# Substitutions in a nanobody against a Clostridium DUF1659 domain-containing protein

Target, a DUF1659 domain-containing protein from Clostridium: MIIDNLKSLSLTIEIENGVNSKGEKIFKKRTFSGIRLDAPYENIYNVADAISEILETETGEFLLNKTISIEKTLDEE

Starting nanobody (VHH), numbered sequentially along the chain: QVQLQESGGGLVQAGGSLRLSCAASGSISDMDVVGWYRQAPGKQREFVAISYKDVELYAGSVKGRFTISRDNAKNTVYLQMNSLEPEDTAVYYCNVAINKEHYWGQGTQVTVSA

This is the structural model for those sequences.
């Protein structure tokens, strides 16, 4: 049987960083690593929102980055 | 309205430790977001640490050295700062967000000598 395991969780906040040559907004990314794997998404969102409210620049999306391992179990019956 | 008072700053040698405290005039609950920010001379205010329920985030430059905590019974937020470096020299500000309204303290000076 193949199972997965969440190994890490990080938050990225997109921050406005000017416009490109086509006049489209561009964003830089600020990433915060080491979030507890069992943290509810609501709590992560509220932290991201609080940080965004302090920033002088507008923010874009709040992104979660997950690293997941996959492995084969040997003791499946 | 909540008023915040930071304390615990001072002069410390590199490698030393300090614990900052932030006393709130009103109740702080688990529903409130607490954080620490800092500003060095000539620089913009930067994020240091933030906590909400089971989420704690740190700036990369302080991760592993600083720990945010709170004691809601004492209406106090803490920042434990270990392995201090001269680059940590700044005025440190406490922030509490209650119902999306942010409250700031007046700041406490931390100076780390080589």
């Amino acid at each position: 049987m193949i199972i997965d395991n969440l190994k890490s969780l990080s938050l990225t906040i997109e921050i406005e960083n000017g416009v490109n040559s086509k006049g489209e907004k561009i964003f830089k990314k600020r990433t915060f690593s080491g979030i507890r794997l069992d943290a509810p998404y609501e709590n992560i969102y509220n932290v991201a929102d609080a940080i965004s409210e302090i920033l002088e620049t507008e923010t874009g999306e709040f992104l979660l980055n997950k690293t997941i391992s996959i492995e084969k179990t040997l003791d499946e019956e | 309205q909540v008023q915040l008072q930071e304390s615990g700053g001072g002069l410390v040698q590199a490698g030393g430790s300090l614990r900052l405290s932030c006393a709130a005039s009103g109740s702080i609950s688990d529903m409130d977001v607490v954080g620490w920010y800092r500003q060095a001379p000539g620089k913009q205010r930067e994020f240091v640490a933030i906590s909400y329920k089971d989420v704690e985030l740190y700036a990369g430059s302080v991760k592993g050295r600083f720990t945010i905590s709170r004691d809601n019974a004492k209406n106090t937020v803490y920042l434990q700062m270990n392995s201090l470096e001269p680059e940590d020299t700044a005025v440190y500000y406490c922030n509490v967000a209650i119902n999306k309204e942010h409250y700031w303290g007046q700041g406490t000076q931390v100076t780390v000598s080589a």

The structures and binding outcomes here are predictions, with no experimental measurements behind them.

## D54W and L57V

Against the starting design, D54W with L57V is predicted to leave a much poorer binder. In the binder's CDR2, D54 hydrogen-bonds to target N43, while L57 rests on target F32, I35 and V47. The mutant has no reliable modelled pose, so neither substitution can be singled out, and both are dropped.

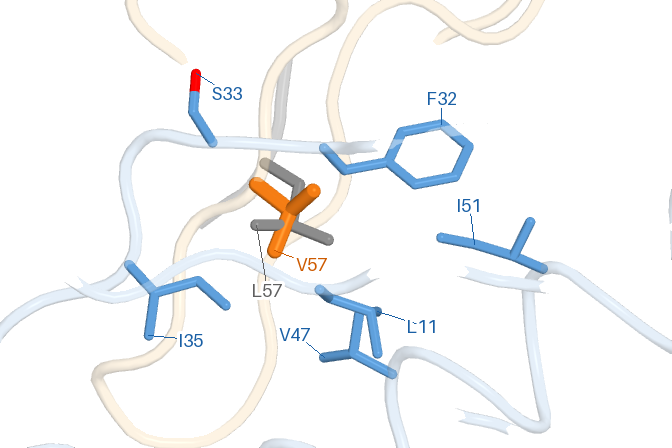
L57V near target F32, I35 and V47, with the old side chain gray, the new one orange and target residues blue. Only one of the repeated predictions is pictured each time, with dashes for its possible hydrogen bonds; the text counts only contacts that most of the models share.

## Y52Q and H102W

For Y52Q with H102W, predicted binding falls far behind the starting design, which is retained. Binder Y52 in CDR2 and H102 in CDR3 lie along the target helix, hydrogen-bonding to its N46 and E53 respectively. Glutamine removes a ring and tryptophan enlarges one, but without a credible pose the cause remains open.

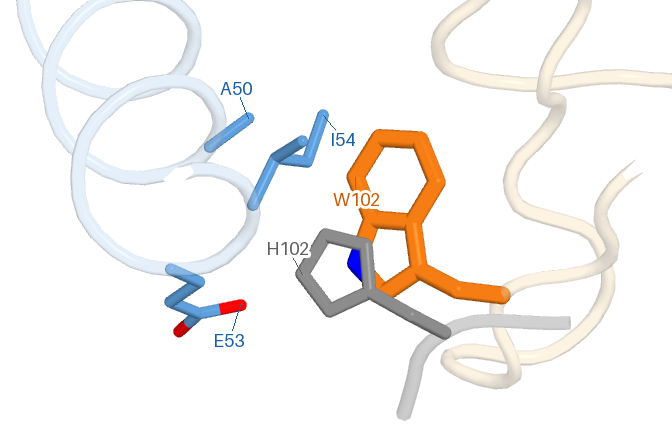
H102W beside target A50, E53 and I54.

## I50G and H102Y

Predicted affinity after I50G and H102Y stands below that of the starting design. Glycine gives up the CDR2 isoleucine's packing against target V47 and I51. Tyrosine keeps target A50 but loses the histidine's contacts with E53 and I54. Either loss could matter, and neither substitution is kept.

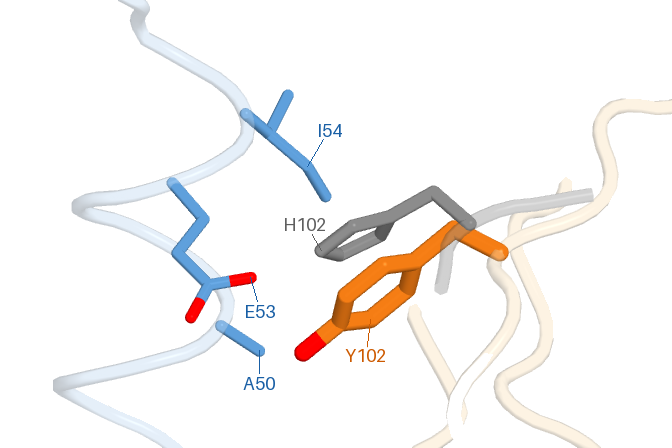
H102Y with target A50, E53 and I54.

## Y52L and A97R

The Y52L, A97R mutant is predicted to engage the target more strongly than the starting design, and becomes the best design so far. Leucine still lies against target N43 and N46, though without the hydrogen bond. In CDR3, where alanine made no lasting contact, arginine forms salt bridges with target D49 and E53 and packs against A50. This charge pairing is a plausible source of the gain, but the substitutions are not tested separately.

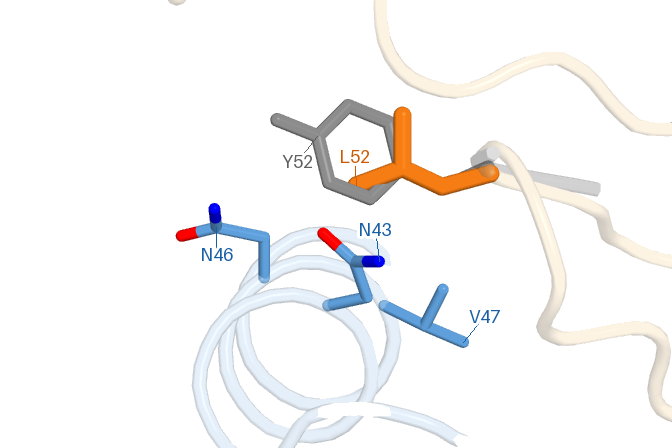
Y52L beside target N43, N46 and V47.

## D54V

After D54V, the binder is expected to gain affinity over the best design so far, and valine is carried forward. The aspartate hydrogen-bonds to target N43 but sits near the negative charge of target D38. Valine forfeits that bond and keeps the packing against target loop residues R36 and A39. Relief of charge repulsion probably outweighs the lost bond. Elsewhere, binder Q44 gains a hydrogen bond to target E56.

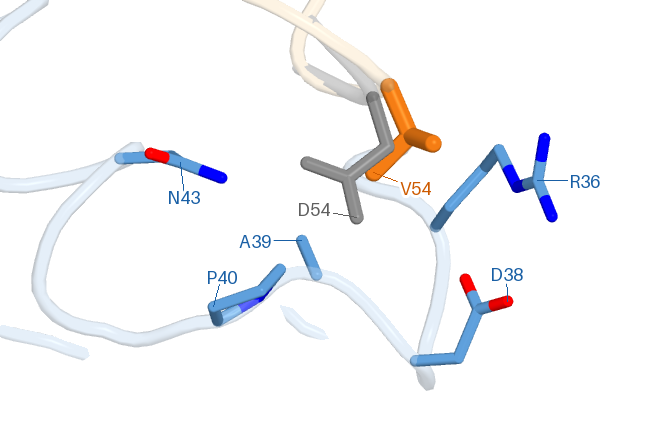
D54V among target R36, D38, A39, P40 and N43.

## N95M and H102L

Against the best design so far, N95M with H102L is predicted to give a far poorer binder. In CDR3, methionine packs against target I54, which asparagine only grazes. Leucine, however, loses the histidine's contact with target A50 and cannot hydrogen-bond to E53. The added nonpolar contact may not repay these losses, and the pair is discarded.

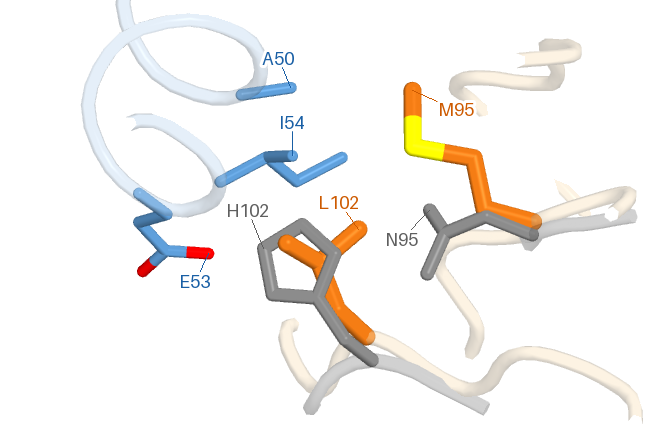
H102L and N95M near target A50, E53 and I54.

## L57F and Y58V

For L57F with Y58V, the prediction is a large regression from the best design so far. Phenylalanine keeps the leucine's contacts and also reaches target L11. Valine loses the tyrosine's light touch on target F32, and binder K63 loses its hydrogen bond to the backbone of target S33. These modest changes hardly explain so large a drop. Both substitutions are set aside.

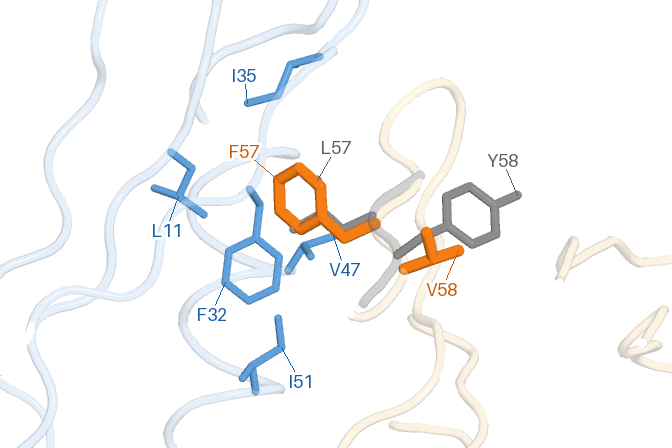
L57F among target L11, F32, I35, V47 and I51.

## L57I and N95I

Computed affinity after L57I and N95I stands far below that of the best design so far, and neither is kept. Binder I57 trades target I35 for I51, while binder I95 packs against target I54. Isoleucine branches close to the backbone and may fit poorly at either site, though the contacts do not settle this.

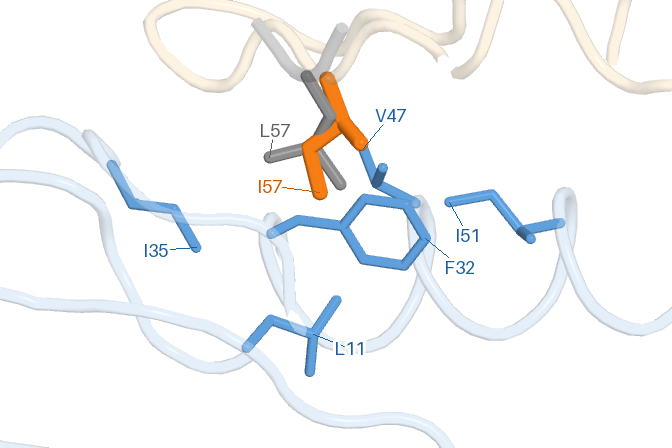
L57I with target L11, F32, I35, V47 and I51.

## V33L

The V33L mutant is predicted to engage the target much less strongly than the best design so far. The CDR1 valine sits against A50 on the target helix, and with leucine no dependable pose emerges. This close approach probably leaves no room for a longer side chain, so valine stays.

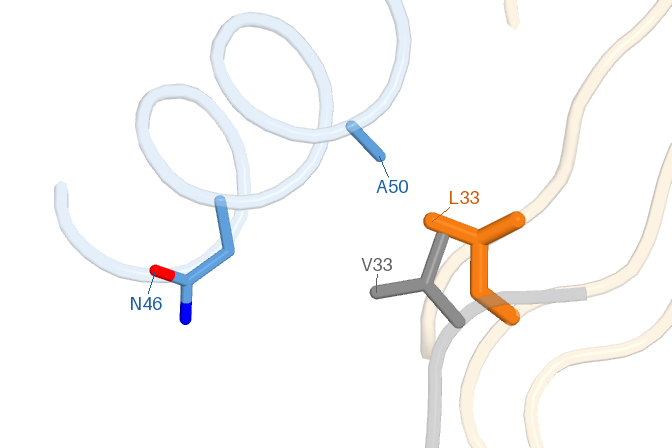
V33L beside target N46 and A50.

## L57F and Y58H

After L57F and Y58H, the binder is expected to show a large loss in affinity relative to the best design so far, and the pair is dropped. Phenylalanine again reaches target L11, while histidine makes no steady contact and binder K63 again loses the target S33 backbone. Both L57F mutants so far also replace binder Y58, leaving the two effects entangled.

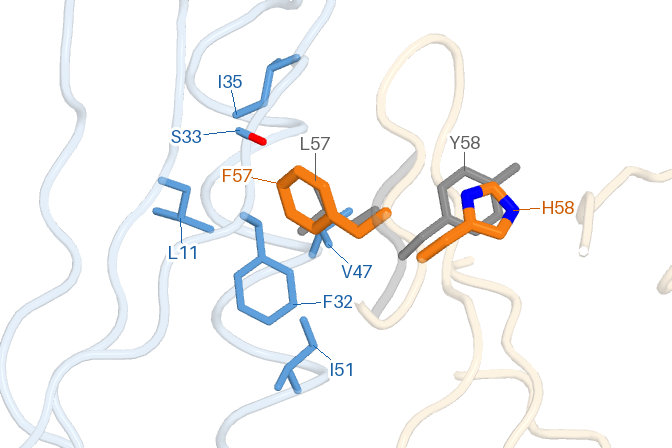
L57F near target L11, F32, S33, I35, V47 and I51.

## I50L

Against the best design so far, I50L is predicted to leave a poorer binder and is not adopted. Leucine meets target V47 and I51 just as isoleucine does, but binder F47 loses target R30, and binder R97 loses a hydrogen bond to the target N46 backbone. The altered branching may shift how the binder sits.

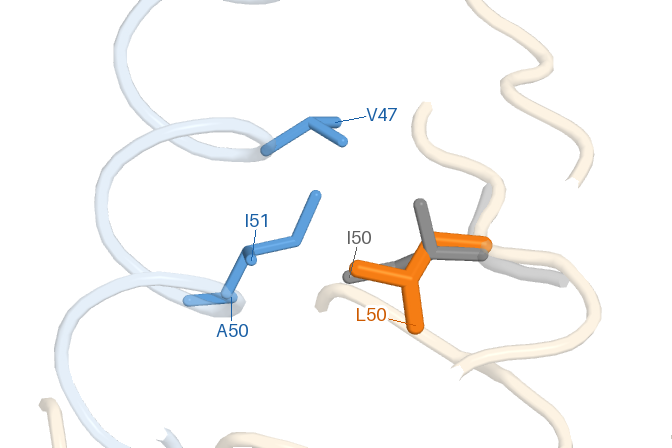
I50L against target V47, A50 and I51.

## M31Q and I50Y

For M31Q with I50Y, predicted binding improves on the best design so far, and both are carried forward. Binder position 31 in CDR1 makes no steady contact before or after. Tyrosine keeps target V47 and I51 and adds A50, although binder K63 loses its hydrogen bonds to target S33. Broader coverage of the helix is the likelier explanation, but M31Q may contribute indirectly.

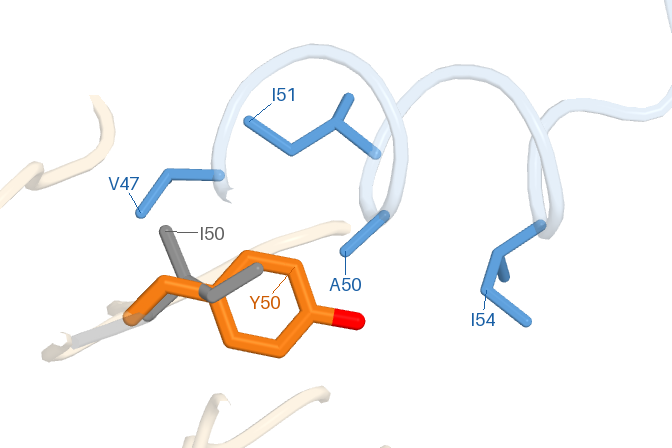
I50Y with target V47, A50, I51 and I54.

## L52V and K53D

Predicted affinity after L52V and K53D stands below that of the best design so far. Valine keeps the leucine's contacts with target N43 and V47, and aspartate hydrogen-bonds to N43 where lysine packed against it. Nearby, binder V54 loses target A39 and binder V55 loses target I44 and V47, suggesting that CDR2 sits less snugly. Neither substitution is kept.

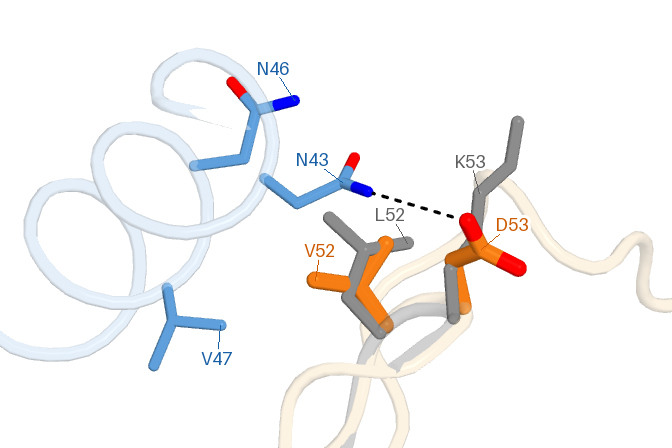
L52V and K53D near target N43, N46 and V47.

## K53P and L57F

The K53P, L57F mutant is predicted to engage the target about as strongly as the best design so far, which stays in place. The proline backbone hydrogen-bonds to target N43, and phenylalanine adds target L11 and I51 to the leucine's contacts. Phenylalanine is thus tolerated here, with binder Y58 intact. The earlier L57F losses may stem from replacing Y58, although proline or the intervening substitutions could be compensating.

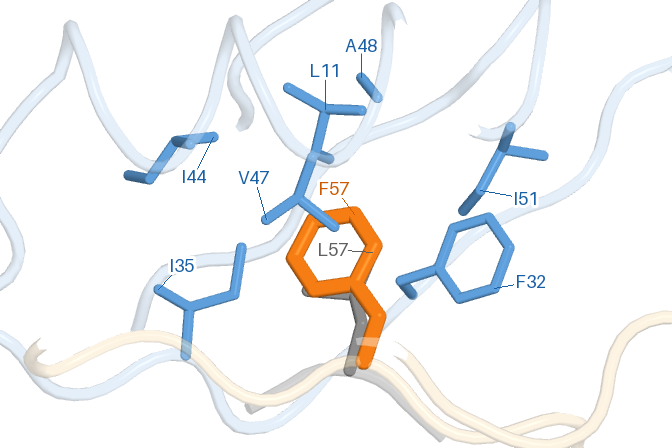
L57F surrounded by target L11, F32, I35, I44, V47 and I51.

## L57Y

After L57Y, the binder is expected to lose much affinity relative to the best design so far, so leucine remains. No trustworthy pose is found. Tyrosine differs from phenylalanine only by a hydroxyl, which may be too polar or bulky for the nonpolar patch formed by target F32, I35 and V47.

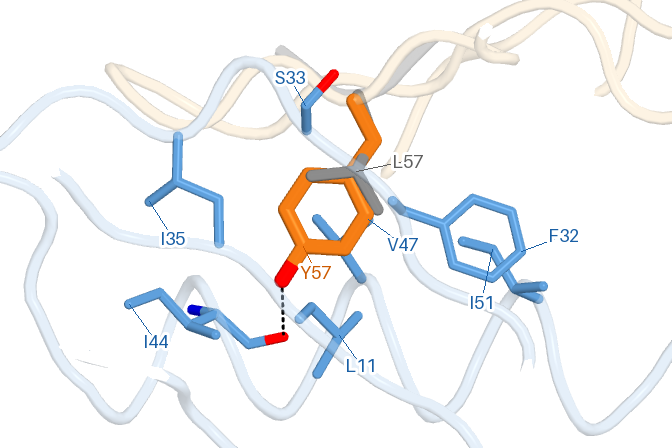
L57Y near target L11, F32, I35, V47 and I51.

## V33F and L52H

Against the best design so far, V33F with L52H is predicted to give a much poorer binder, and both are discarded. Rings replace the valine facing target A50 and the leucine facing target N43 and V47, and no convincing pose results. Crowding at binder position 33 would agree with V33L, but histidine may share the responsibility.

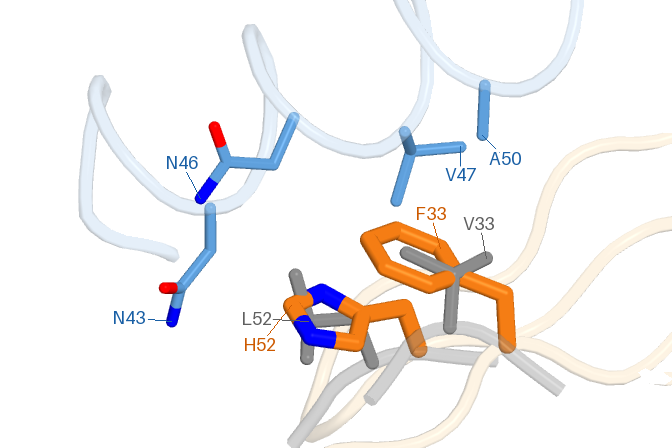
L52H and V33F beside target N43, N46, V47 and A50.

## K53H and R97Y

For K53H with R97Y, the prediction is a regression from the best design so far. Histidine packs against target N43 as lysine does. Tyrosine hydrogen-bonds to target D49 but cannot replace the arginine's salt bridges with D49 and E53, and binder H102 loses its hydrogen bond to target E53. The missing positive charge is the likelier cause. The pair is not kept.

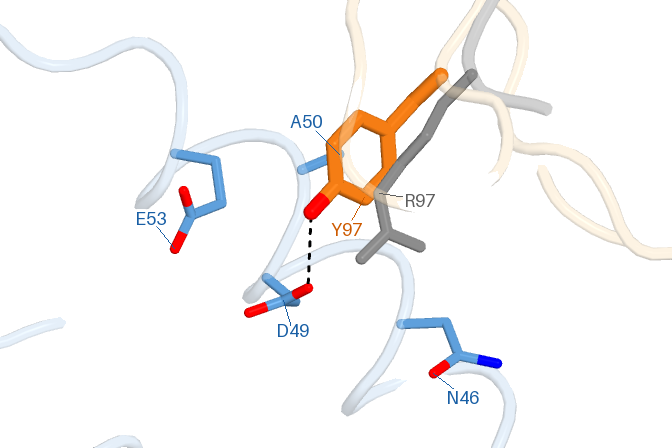
R97Y with target N46, D49, A50 and E53.

## L52S and V54Y

Computed affinity after L52S and V54Y stands below that of the best design so far, and both are dropped. Tyrosine spreads across target R36, D38, A39 and P40, with a backbone hydrogen bond to R36. Serine only brushes target N43 and V47, and binder Y50 also loses target V47. Extra loop contact apparently fails to offset looser packing on the helix.

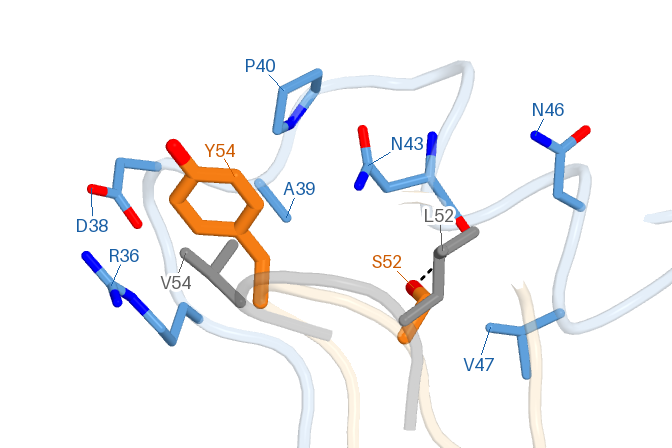
V54Y and L52S near target R36, D38, A39, P40, N43 and V47.

## R97G and K100L

The R97G, K100L mutant is predicted to engage the target far less strongly than the best design so far, and is not adopted. In CDR3, R97 pairs with target D49 and E53, and K100 with D49. The mutant has no reliable pose, plausibly because it removes the positive charges facing this acidic patch, although glycine may also loosen the loop.

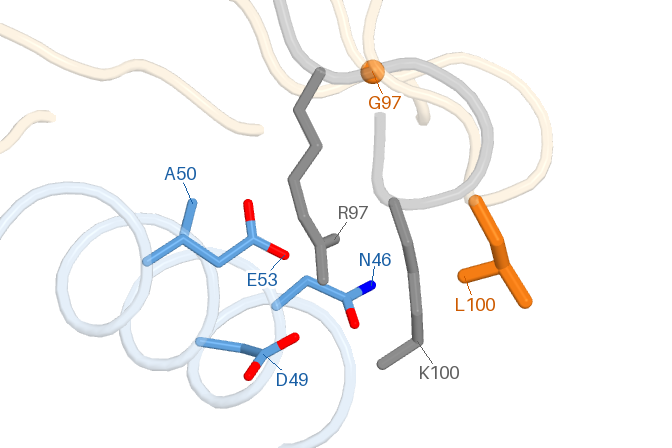
R97G and K100L near target N46, D49, A50 and E53.

## The resulting design

The best design overall carries M31Q, I50Y, Y52L, D54V and A97R. It is predicted to bind far better than the starting nanobody, with a confidently modelled interface.

Final sequence: QVQLQESGGGLVQAGGSLRLSCAASGSISDQDVVGWYRQAPGKQREFVAYSLKVVELYAGSVKGRFTISRDNAKNTVYLQMNSLEPEDTAVYYCNVRINKEHYWGQGTQVTVSA

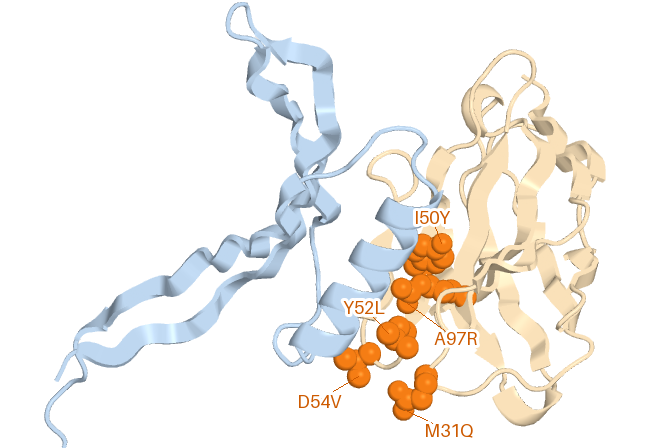
The final complex, with the target pale blue, the binder pale orange and the side chains that differ from the start as orange spheres.

## What this target wants from a binder

The predictions favor close packing along the target helix from N43 to I54. Binder Y50 covers target V47, A50 and I51, while binder L52 and V55 meet target N43 and V47. Binder V33 appears to need its small size opposite target A50. From the framework, F47 rests on target F32 and I51, and Y37 and W104 on target I54.

At the helix's acidic D49 and E53, the predictions favor positive charge from binder R97 and K100, with H102 supplying a hydrogen bond. Near target D38, they favor neutral valine over aspartate at binder position 54. The patch around target F32, I35 and V47 suits leucine at binder position 57, with phenylalanine tolerated in one combination.

The clearest substitutions to avoid are V33L, L57Y and, less severely, I50L. Replacing binder Y58, R97 or H102 also fares poorly, though only paired substitutions support this. Added contacts alone do not ensure better predicted binding, especially when existing packing or charge pairing is lost.